# Exploring a nanobody interface with FliW

The target is the flagellar assembly factor FliW from Clostridium.

Target sequence: MMTAEEKDKNVITFNNGLPGFESLKTFVLEDIEGSEPFKNLKSTEDENIGFVTIVPFDFKVDYEVKLTEAVINSLKIEAPEDVLILNTVTLNSDAKKITTNLKAPIIINSKNNLGYQMILDRENYSIKHPLIKE

Starting nanobody, with residues numbered sequentially along the chain: QVQLVESGGGLVRPGGSLRLSCAASGSDIIFLIMGWYRQAPGKQRELVARITVIGTTYYADSVKGRFTISRDNAKNAVYLQMNSLKPEDTAVYYCNAIKMGPGITEYWGQGTQVTVSS

Backbone model:
């Protein structure tokens, strides 16, 4: 059972929502022991909206996200260790076709639970990047 | 509606082996994070092993090197190979499935008894 303090630490605020879901401002990160690297980002405002996510560095160690000064200021990021990066996952009946969106990482300041979804301007980052190499 | 049915439990001497099976229906396990829990009398249920949709695995410290979880997507089944069994492994073993997004949903099997006794 989570305390009220622990619940508050798990709620992420997206002041401008997520692209495509701009009216939904608050989400909860959920995970289950032993399910790394997967996390679920669930809306607190619409029970039908949630996203399967992955911590990208657990499967792609060379993934680079360069935060703009605007993002750093709006999320009040003070140190690199405060940054959590998540990428959405699209499941598929063929495990080799499970993909993640490398182009649109979700950036979370773990100290204050503010979040923002960036769109990267990298030609080689795909919105449908396979998680499993052939 | 996901349904899970365990089999393969039984009585075994210390040092022996058993292979538990979990047959799933109602969904392809390729969409599910699958796992095994166990509960000994008077104890809380504890996670033993888990395998994700991409094949990454987790094992409790107490079973590492002795137990192996695997999945057979074609048979829609998950297995727990238990080697070098000890009396402290005696428990009811439960298959567990996690369906992610929009929220997390868990499904449980009915359990199968494993008894390790001389």
């Amino acid at each position: 059972m989570m305390t009220a303090e622990e619940k508050d630490k798990n709620v992420i605020t997206f002041n401008n929502g997520l692209p495509g879901f701009e009216s939904l401002k608050t989400f909860v990160l959920e995970d289950i022991e032993g399910s790394e690297p997967f996390k679920n980002l669930k809306s607190t405002e619409d029970e039908n909206i949630g996203f399967v996510t992955i911590v990208p560095f657990d499967f792609k160690v060379d993934y680079e996200v360069k935060l703009t000064e605007a993002v750093i200021n709006s999320l009040k990021i003070e140190a690199p260790e405060d940054v959590l990066i998540l990428n959405t996952v699209t499941l598929n009946s063929d495990a080799k076709k499970i993909t993640t969106n490398l182009k649109a990482p979700i950036i979370i300041n773990s100290k204050n639970n503010l979040g923002y979804q960036m769109i990267l301007d990298r030609e080689n980052y795909s919105i449908k990047h396979p998680l499993i190499k052939e | 509606q996901v349904q899970l049915v365990e089999s393969g439990g039984g009585l075994v001497r210390p040092g022996g082996s058993l292979r538990l099976s979990c047959a799933a229906s109602g969904s392809d396990i390729i969409f599910l994070i699958m796992g095994w829990y166990r509960q000994a009398p008077g104890k809380q249920r504890e996670l033993v092993a888990r395998i994700t949709v991409i094949g990454t695995t987790y094992y409790a410290d107490s079973v590492k090197g002795r137990f192996t979880i695997s999945r057979d997507n074609a048979k829609n089944a998950v297995y727990l190979q238990m080697n070098s069994l000890k009396p402290e492994d005696t428990a009811v073993y439960y298959c567990n499935a996690i369906k992610m997004g929009p929220g997390i949903t868990e499904y449980w099997g009915q359990g199968t008894q494993v008894t390790v006794s001389s």

Every complex described here is a computed model, and every binding outcome is a prediction drawn from those models rather than a measurement.

## 1. Tyr58→Lys

The first variant makes the substitution Tyr58→Lys in the nanobody's CDR2, and it is predicted to diminish binding sharply. In the starting design, the tyrosine forms a hydrogen bond with FliW's Glu33 and rests against the neighboring Gly34. With lysine, the model finds no reliable way to place the nanobody on its target.

A positive charge near a glutamate looks attractive on paper, but a flexible lysine probably cannot replace a flat ring lying against this loop. The starting design stays in place.

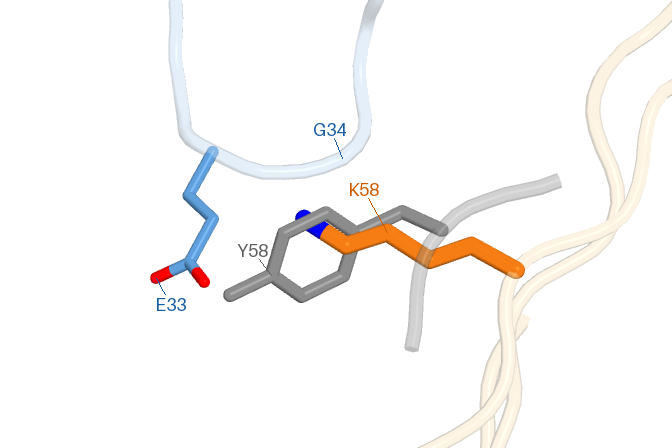
Tyr58→Lys beside FliW's Glu33 and Gly34, with the old side chain in gray, the new one in orange and target residues in blue. Each close-up shows one of several predicted models, with close polar atoms joined by dashes; the description keeps to bonds found in a majority of the models.

## 2. Phe31→Asn

Phe31→Asn, in CDR1, makes the nanobody more likely to bind, by the model. The phenylalanine lies against FliW's Asn92 and Ser93, whereas the asparagine touches Leu91 in the same loop. Other contacts appear too: the nanobody's Ile30 reaches the target's Asp94, and its Ile33 meets the target's Ser35.

A smaller, polar side chain may let CDR1 settle more comfortably against this largely polar loop, so the benefit could come partly through its neighbors. Asn31 is carried forward.

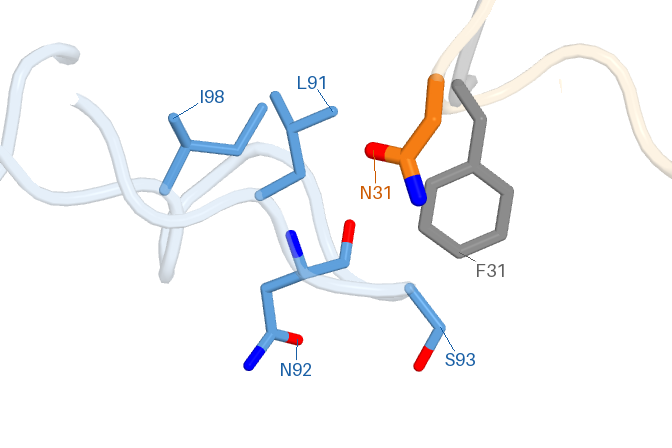
Phe31→Asn with FliW's Leu91, Asn92, Ser93 and Ile98.

## 3. Tyr58→Lys

Tyr58→Lys, this time on the design carrying Asn31, gives a large predicted loss. Once again, no dependable model of the complex emerges.

In the best design so far, the tyrosine sits against FliW's Gly34 without the hydrogen bond to Glu33. Losing that bond therefore cannot be the whole explanation. Glycine leaves the target's backbone exposed, and the ring's fit over that surface is probably valuable in itself. Tyr58 stays.

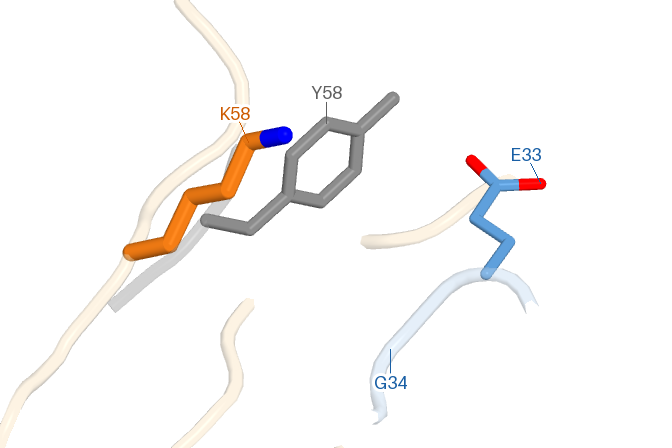
Tyr58→Lys in the Asn31 design, shown with FliW's Glu33 and Gly34.

## 4. Gly101→Arg

With Gly101→Arg in CDR3, the nanobody is far less likely to bind, by the model. The glycine's backbone makes a hydrogen bond to FliW's Asn40. The arginine gives that up, bonding instead to the backbone of the target's Gly50 and leaning on Val52. Next door, the nanobody's Pro102 loses touch with the target's Ile49.

Glycine allows close approaches and backbone angles that other residues find difficult. A long side chain here likely shifts the tip of CDR3, at a cost its new contacts do not repay. The glycine is kept.

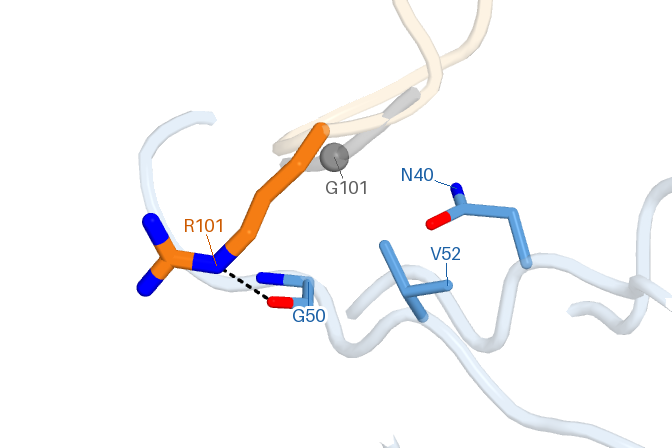
Gly101→Arg with FliW's Asn40, Gly50 and Val52.

## 5. Ile54→Tyr

Ile54→Tyr, in CDR2, is predicted to diminish binding severely. The isoleucine nestles among FliW's Phe38, Leu131 and Ile132, an entirely hydrophobic group. The tyrosine variant yields no trustworthy arrangement of the two proteins, so its contacts cannot be read.

A plausible explanation is that the site suits a compact, branched side chain and has little room for a long, rigid ring. Isoleucine remains.

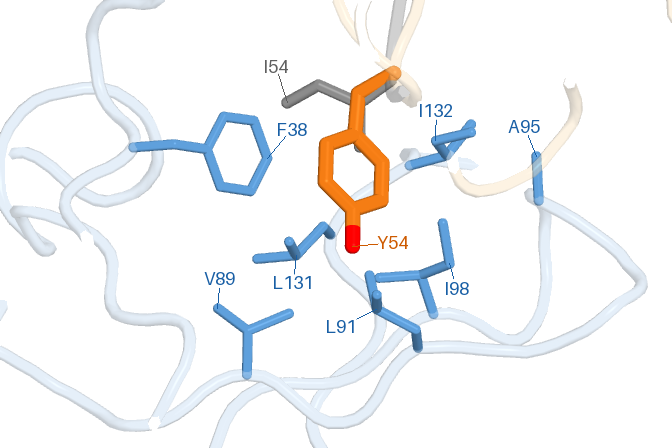
Ile54→Tyr laid onto the earlier design's pose, with target residues including Phe38, Leu131 and Ile132.

## 6. Thr56→Val

The CDR2 substitution Thr56→Val brings a predicted loss. In the best design so far, the threonine only grazes FliW's Glu36 and Pro37. Valine makes fuller contact with Pro37, but over in CDR1 the nanobody's Asn31 parts from the target's Leu91.

The two side chains have nearly the same shape, with a methyl in valine where threonine has a hydroxyl. Thr56 forms a hydrogen bond to the backbone of the target's Glu36 in the starting design, which suggests that this spot suits a polar group. Thr56 is retained.

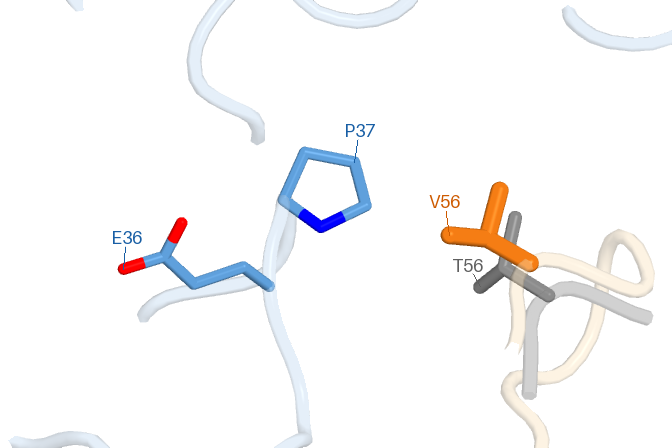
Thr56→Val next to FliW's Glu36 and Pro37.

## 7. Asn31→Gly

Asn31→Gly leaves the nanobody less likely to bind, by the model. The asparagine rests on FliW's Leu91, which glycine hardly reaches. In CDR3, the backbone of the nanobody's Pro102 also loses its hydrogen bond to the target's Asn40.

Smaller is evidently not always better at position 31. Removing the side chain takes away contact surface and may loosen CDR1, although the contacts do not explain the change in CDR3. The best design so far keeps Asn31.

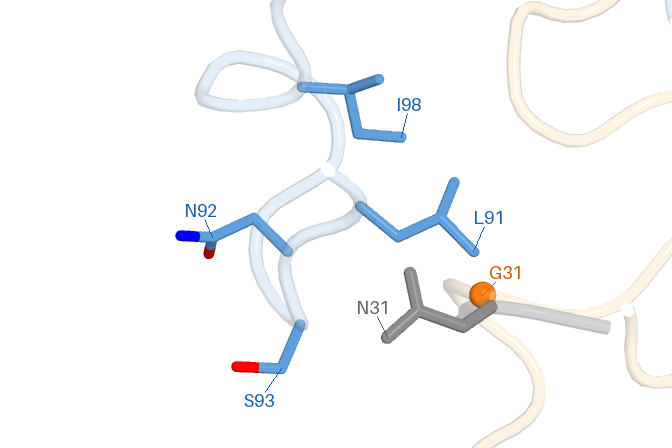
Asn31→Gly with FliW's Leu91, Asn92, Ser93 and Ile98.

## 8. Ile30→Val

Ile30→Val, in CDR1, is predicted to boost binding. Isoleucine touches FliW's Ser93, Asp94 and Ala95. Valine, shorter by one carbon, holds on to Ser93 and Ala95 and leaves Asp94 alone.

Drawing a hydrophobic group away from a charged carboxylate may help, since aspartate generally prefers water or a polar partner. That reading is tentative, because the Asp94 contact first appeared alongside a predicted gain. Val30 joins Asn31 in the best design so far.

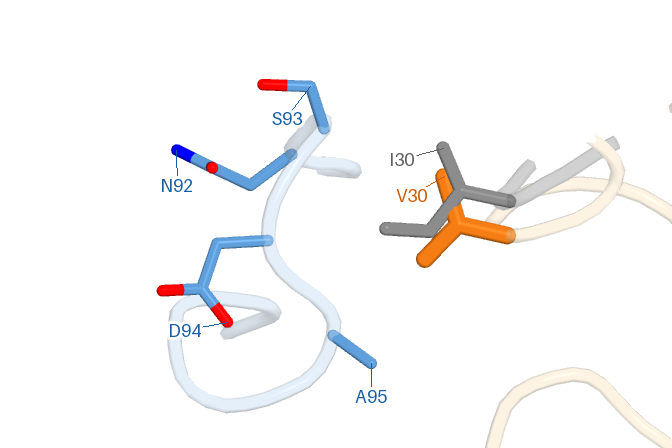
Ile30→Val beside the FliW residues Asn92, Ser93, Asp94 and Ala95.

## 9. Asn31→Phe

Asn31→Phe restores the original residue, now next to Val30, and predicted binding is essentially unchanged. In this background, the asparagine touches FliW's Leu91 and forms a hydrogen bond to the backbone of Asn92. Phenylalanine gives up the bond but spreads across Leu91, Asn92 and Ser93.

Broader packing seems to make up for the lost polar contact. Asparagine's earlier advantage was seen beside Ile30, so the preference at position 31 may depend on its neighbor. With nothing gained, Asn31 stays.

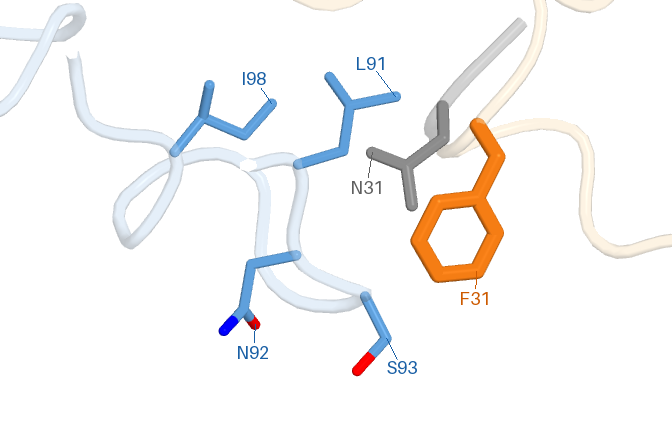
Asn31→Phe with FliW's Leu91, Asn92, Ser93 and Ile98.

## 10. Thr52→Leu

A large predicted loss follows Thr52→Leu in CDR2. Both side chains lie against FliW's Ser35 and Phe38, while the variant loses the contact between the nanobody's Ile33 and the target's Ser35.

That small difference does not readily explain the size of the effect. Leucine is longer and lacks a hydroxyl, so it may hold the target's loop away from the nanobody or suit the polar serine poorly. The design keeps Thr52.

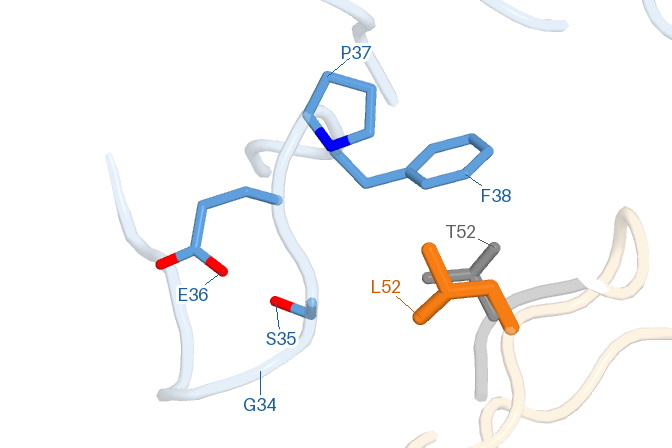
Thr52→Leu alongside the FliW stretch from Gly34 to Phe38.

## 11. Ile33→Ser

By the model, Ile33→Ser in CDR1 makes binding much less likely. The isoleucine has only a modest contact with FliW, at Ser35, yet the serine variant cannot be placed on the target with any confidence.

The direct contact seems too minor to account for this. Isoleucine's hydrophobic bulk may support the nanobody's surrounding loops, a job that a small, polar serine would do poorly. Ile33 is kept.

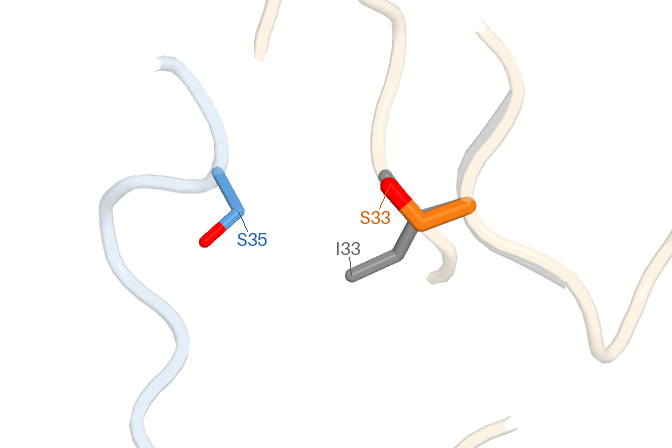
Ile33→Ser laid onto the earlier design's pose, near FliW's Ser35.

## 12. Ile54→Trp

Ile54→Trp, in CDR2, produces a steep predicted loss. The isoleucine's contacts with FliW's Phe38, Leu131 and Ile132 give way to a complex too uncertain to interpret.

Tryptophan has plenty of hydrophobic surface, yet it fares as poorly as tyrosine. Together, these variants point to size and shape as the likely limits at this site. Ile54 remains in the best design so far.

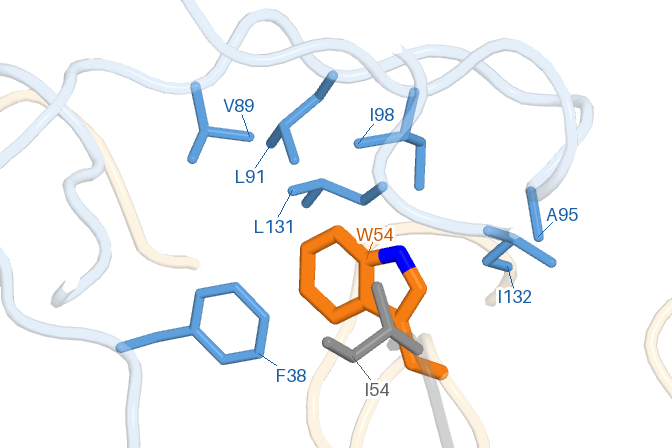
Ile54→Trp with target residues including Phe38, Leu91, Leu131 and Ile132.

## 13. Val53→Phe

One position earlier in CDR2, Val53→Phe gives a predicted gain. Valine contacts FliW's Phe38 and Ile98, and phenylalanine keeps both while extending to the target's Leu91. The nanobody's Tyr58 also regains its hydrogen bond to the target's Glu33.

The ring appears to fill hydrophobic space that valine leaves open. Positions 53 and 54 both touch the target's Phe38, but they seem to have quite different amounts of room. Phe53 is carried forward with Val30 and Asn31.

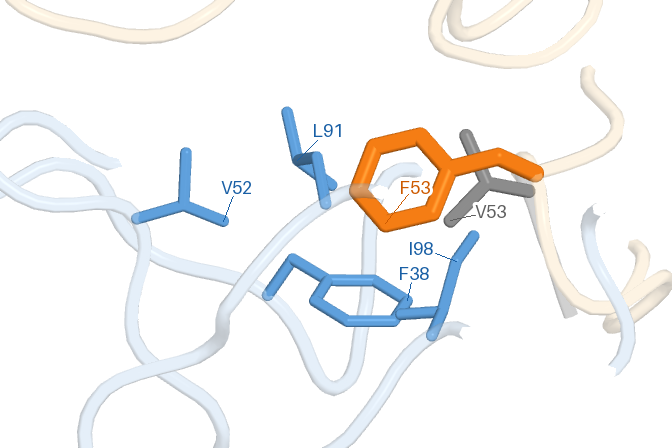
Val53→Phe among FliW's Phe38, Val52, Leu91 and Ile98.

## 14. Pro102→Glu

Pro102→Glu, in CDR3, makes little difference to predicted binding. The proline lies against FliW's Asn48 and Ile49, and its backbone forms a hydrogen bond to Asn40. Glutamate retains only the Asn48 contact.

The contacts alone do not explain why this costs so little. Position 102 may be exposed enough for a charged side chain to remain in water while neighboring residues hold the loop. The best design so far keeps its proline.

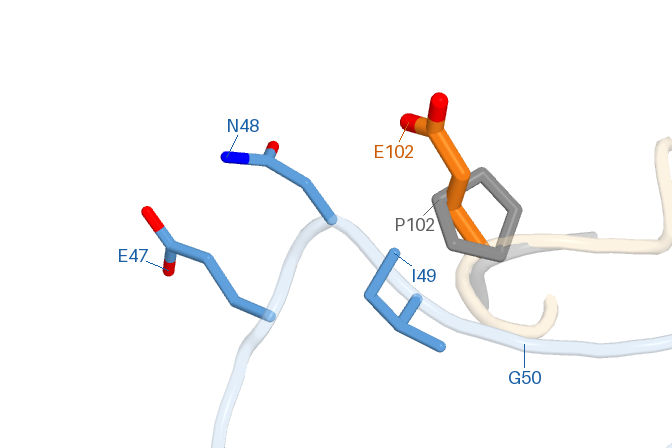
Pro102→Glu beside FliW's Glu47, Asn48, Ile49 and Gly50.

## 15. Ile33→Leu

With Ile33→Leu in CDR1, the nanobody is about as likely to bind as before, by the model. The isoleucine now just brushes FliW's Ser35, whereas leucine contacts both Ser35 and the target's Ile32. The nanobody's Met100 also reaches that Ile32, but its Tyr58 loses the hydrogen bond to the target's Glu33.

These changes may roughly cancel. Set beside the serine variant, the result suggests that position 33 needs hydrophobic bulk more than a particular branching pattern. Ile33 stays.

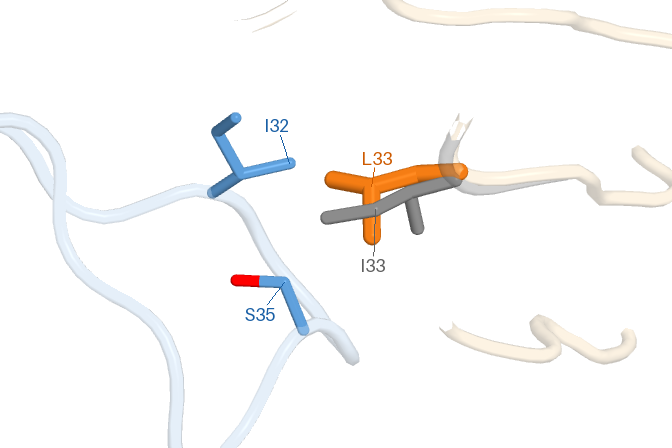
Ile33→Leu with FliW's Ile32 and Ser35.

## 16. Phe53→Trp

Phe53→Trp, in CDR2, is predicted to diminish binding. Tryptophan keeps phenylalanine's contacts with FliW's Phe38, Leu91 and Ile98 and adds the target's Val52. Elsewhere, however, the nanobody's Thr56 loses its hydrogen bond to the backbone of the target's Glu36, and its Met100 comes away from the target's Phe38 and Lys39.

The larger ring system probably overfills the space, gaining contact locally while displacing other parts of the interface. Phenylalanine, between valine and tryptophan in size, is retained.

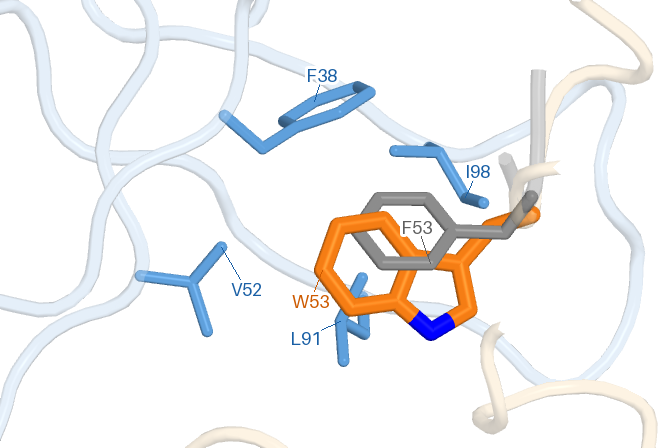
Phe53→Trp among FliW's Phe38, Val52, Leu91 and Ile98.

## What FliW wants from a binder

The best design overall carries Ile30→Val, Phe31→Asn and Val53→Phe. It shows a large predicted gain over the starting nanobody, and its interface is modeled with confidence.

Final sequence: QVQLVESGGGLVRPGGSLRLSCAASGSDIVNLIMGWYRQAPGKQRELVARITFIGTTYYADSVKGRFTISRDNAKNAVYLQMNSLKPEDTAVYYCNAIKMGPGITEYWGQGTQVTVSS

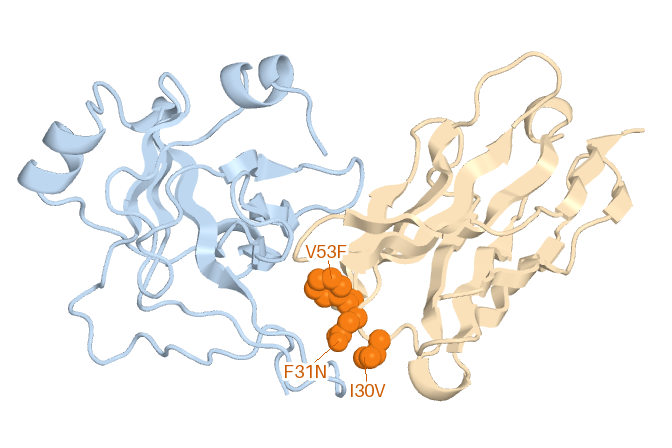
The whole final complex, with FliW in pale blue, the nanobody in pale orange and the side chains that differ from the start as orange spheres.

The predictions favor carefully sized hydrophobic side chains around FliW's Phe38. The nanobody's Phe53 spans the target's Phe38, Leu91 and Ile98, while its Ile54 fits against Phe38, Leu131 and Ile132. Beside them, the small, polar Thr52 is preferred to leucine.

Along the target's loop from Ile32 to Glu36, the models favor the nanobody's aromatic Tyr58, the hydroxyl-bearing Thr56, and isoleucine or leucine at position 33. The nanobody's Leu47, Arg50, Ile98, Met100 and Ile104 also contact this loop or the nearby strands, though no variant tests them. In CDR3, Gly101 is favored for its close backbone approach to the target's Asn40, while position 102 accepts proline or glutamate.

Against the target's loop from Leu91 to Ala95, the predictions favor a compact valine at nanobody position 30. With that valine present, position 31 can use either asparagine's hydrogen bond or phenylalanine's broader surface.

The substitutions to avoid, by the model, add too much bulk (Leu52, Trp53, Tyr54, Trp54 or Arg101), strip away a useful side chain (Gly31 or Ser33), or give up a well-placed hydroxyl or ring (Val56 or Lys58). A new contact tends to help only when the rest of the nanobody can stay seated on FliW.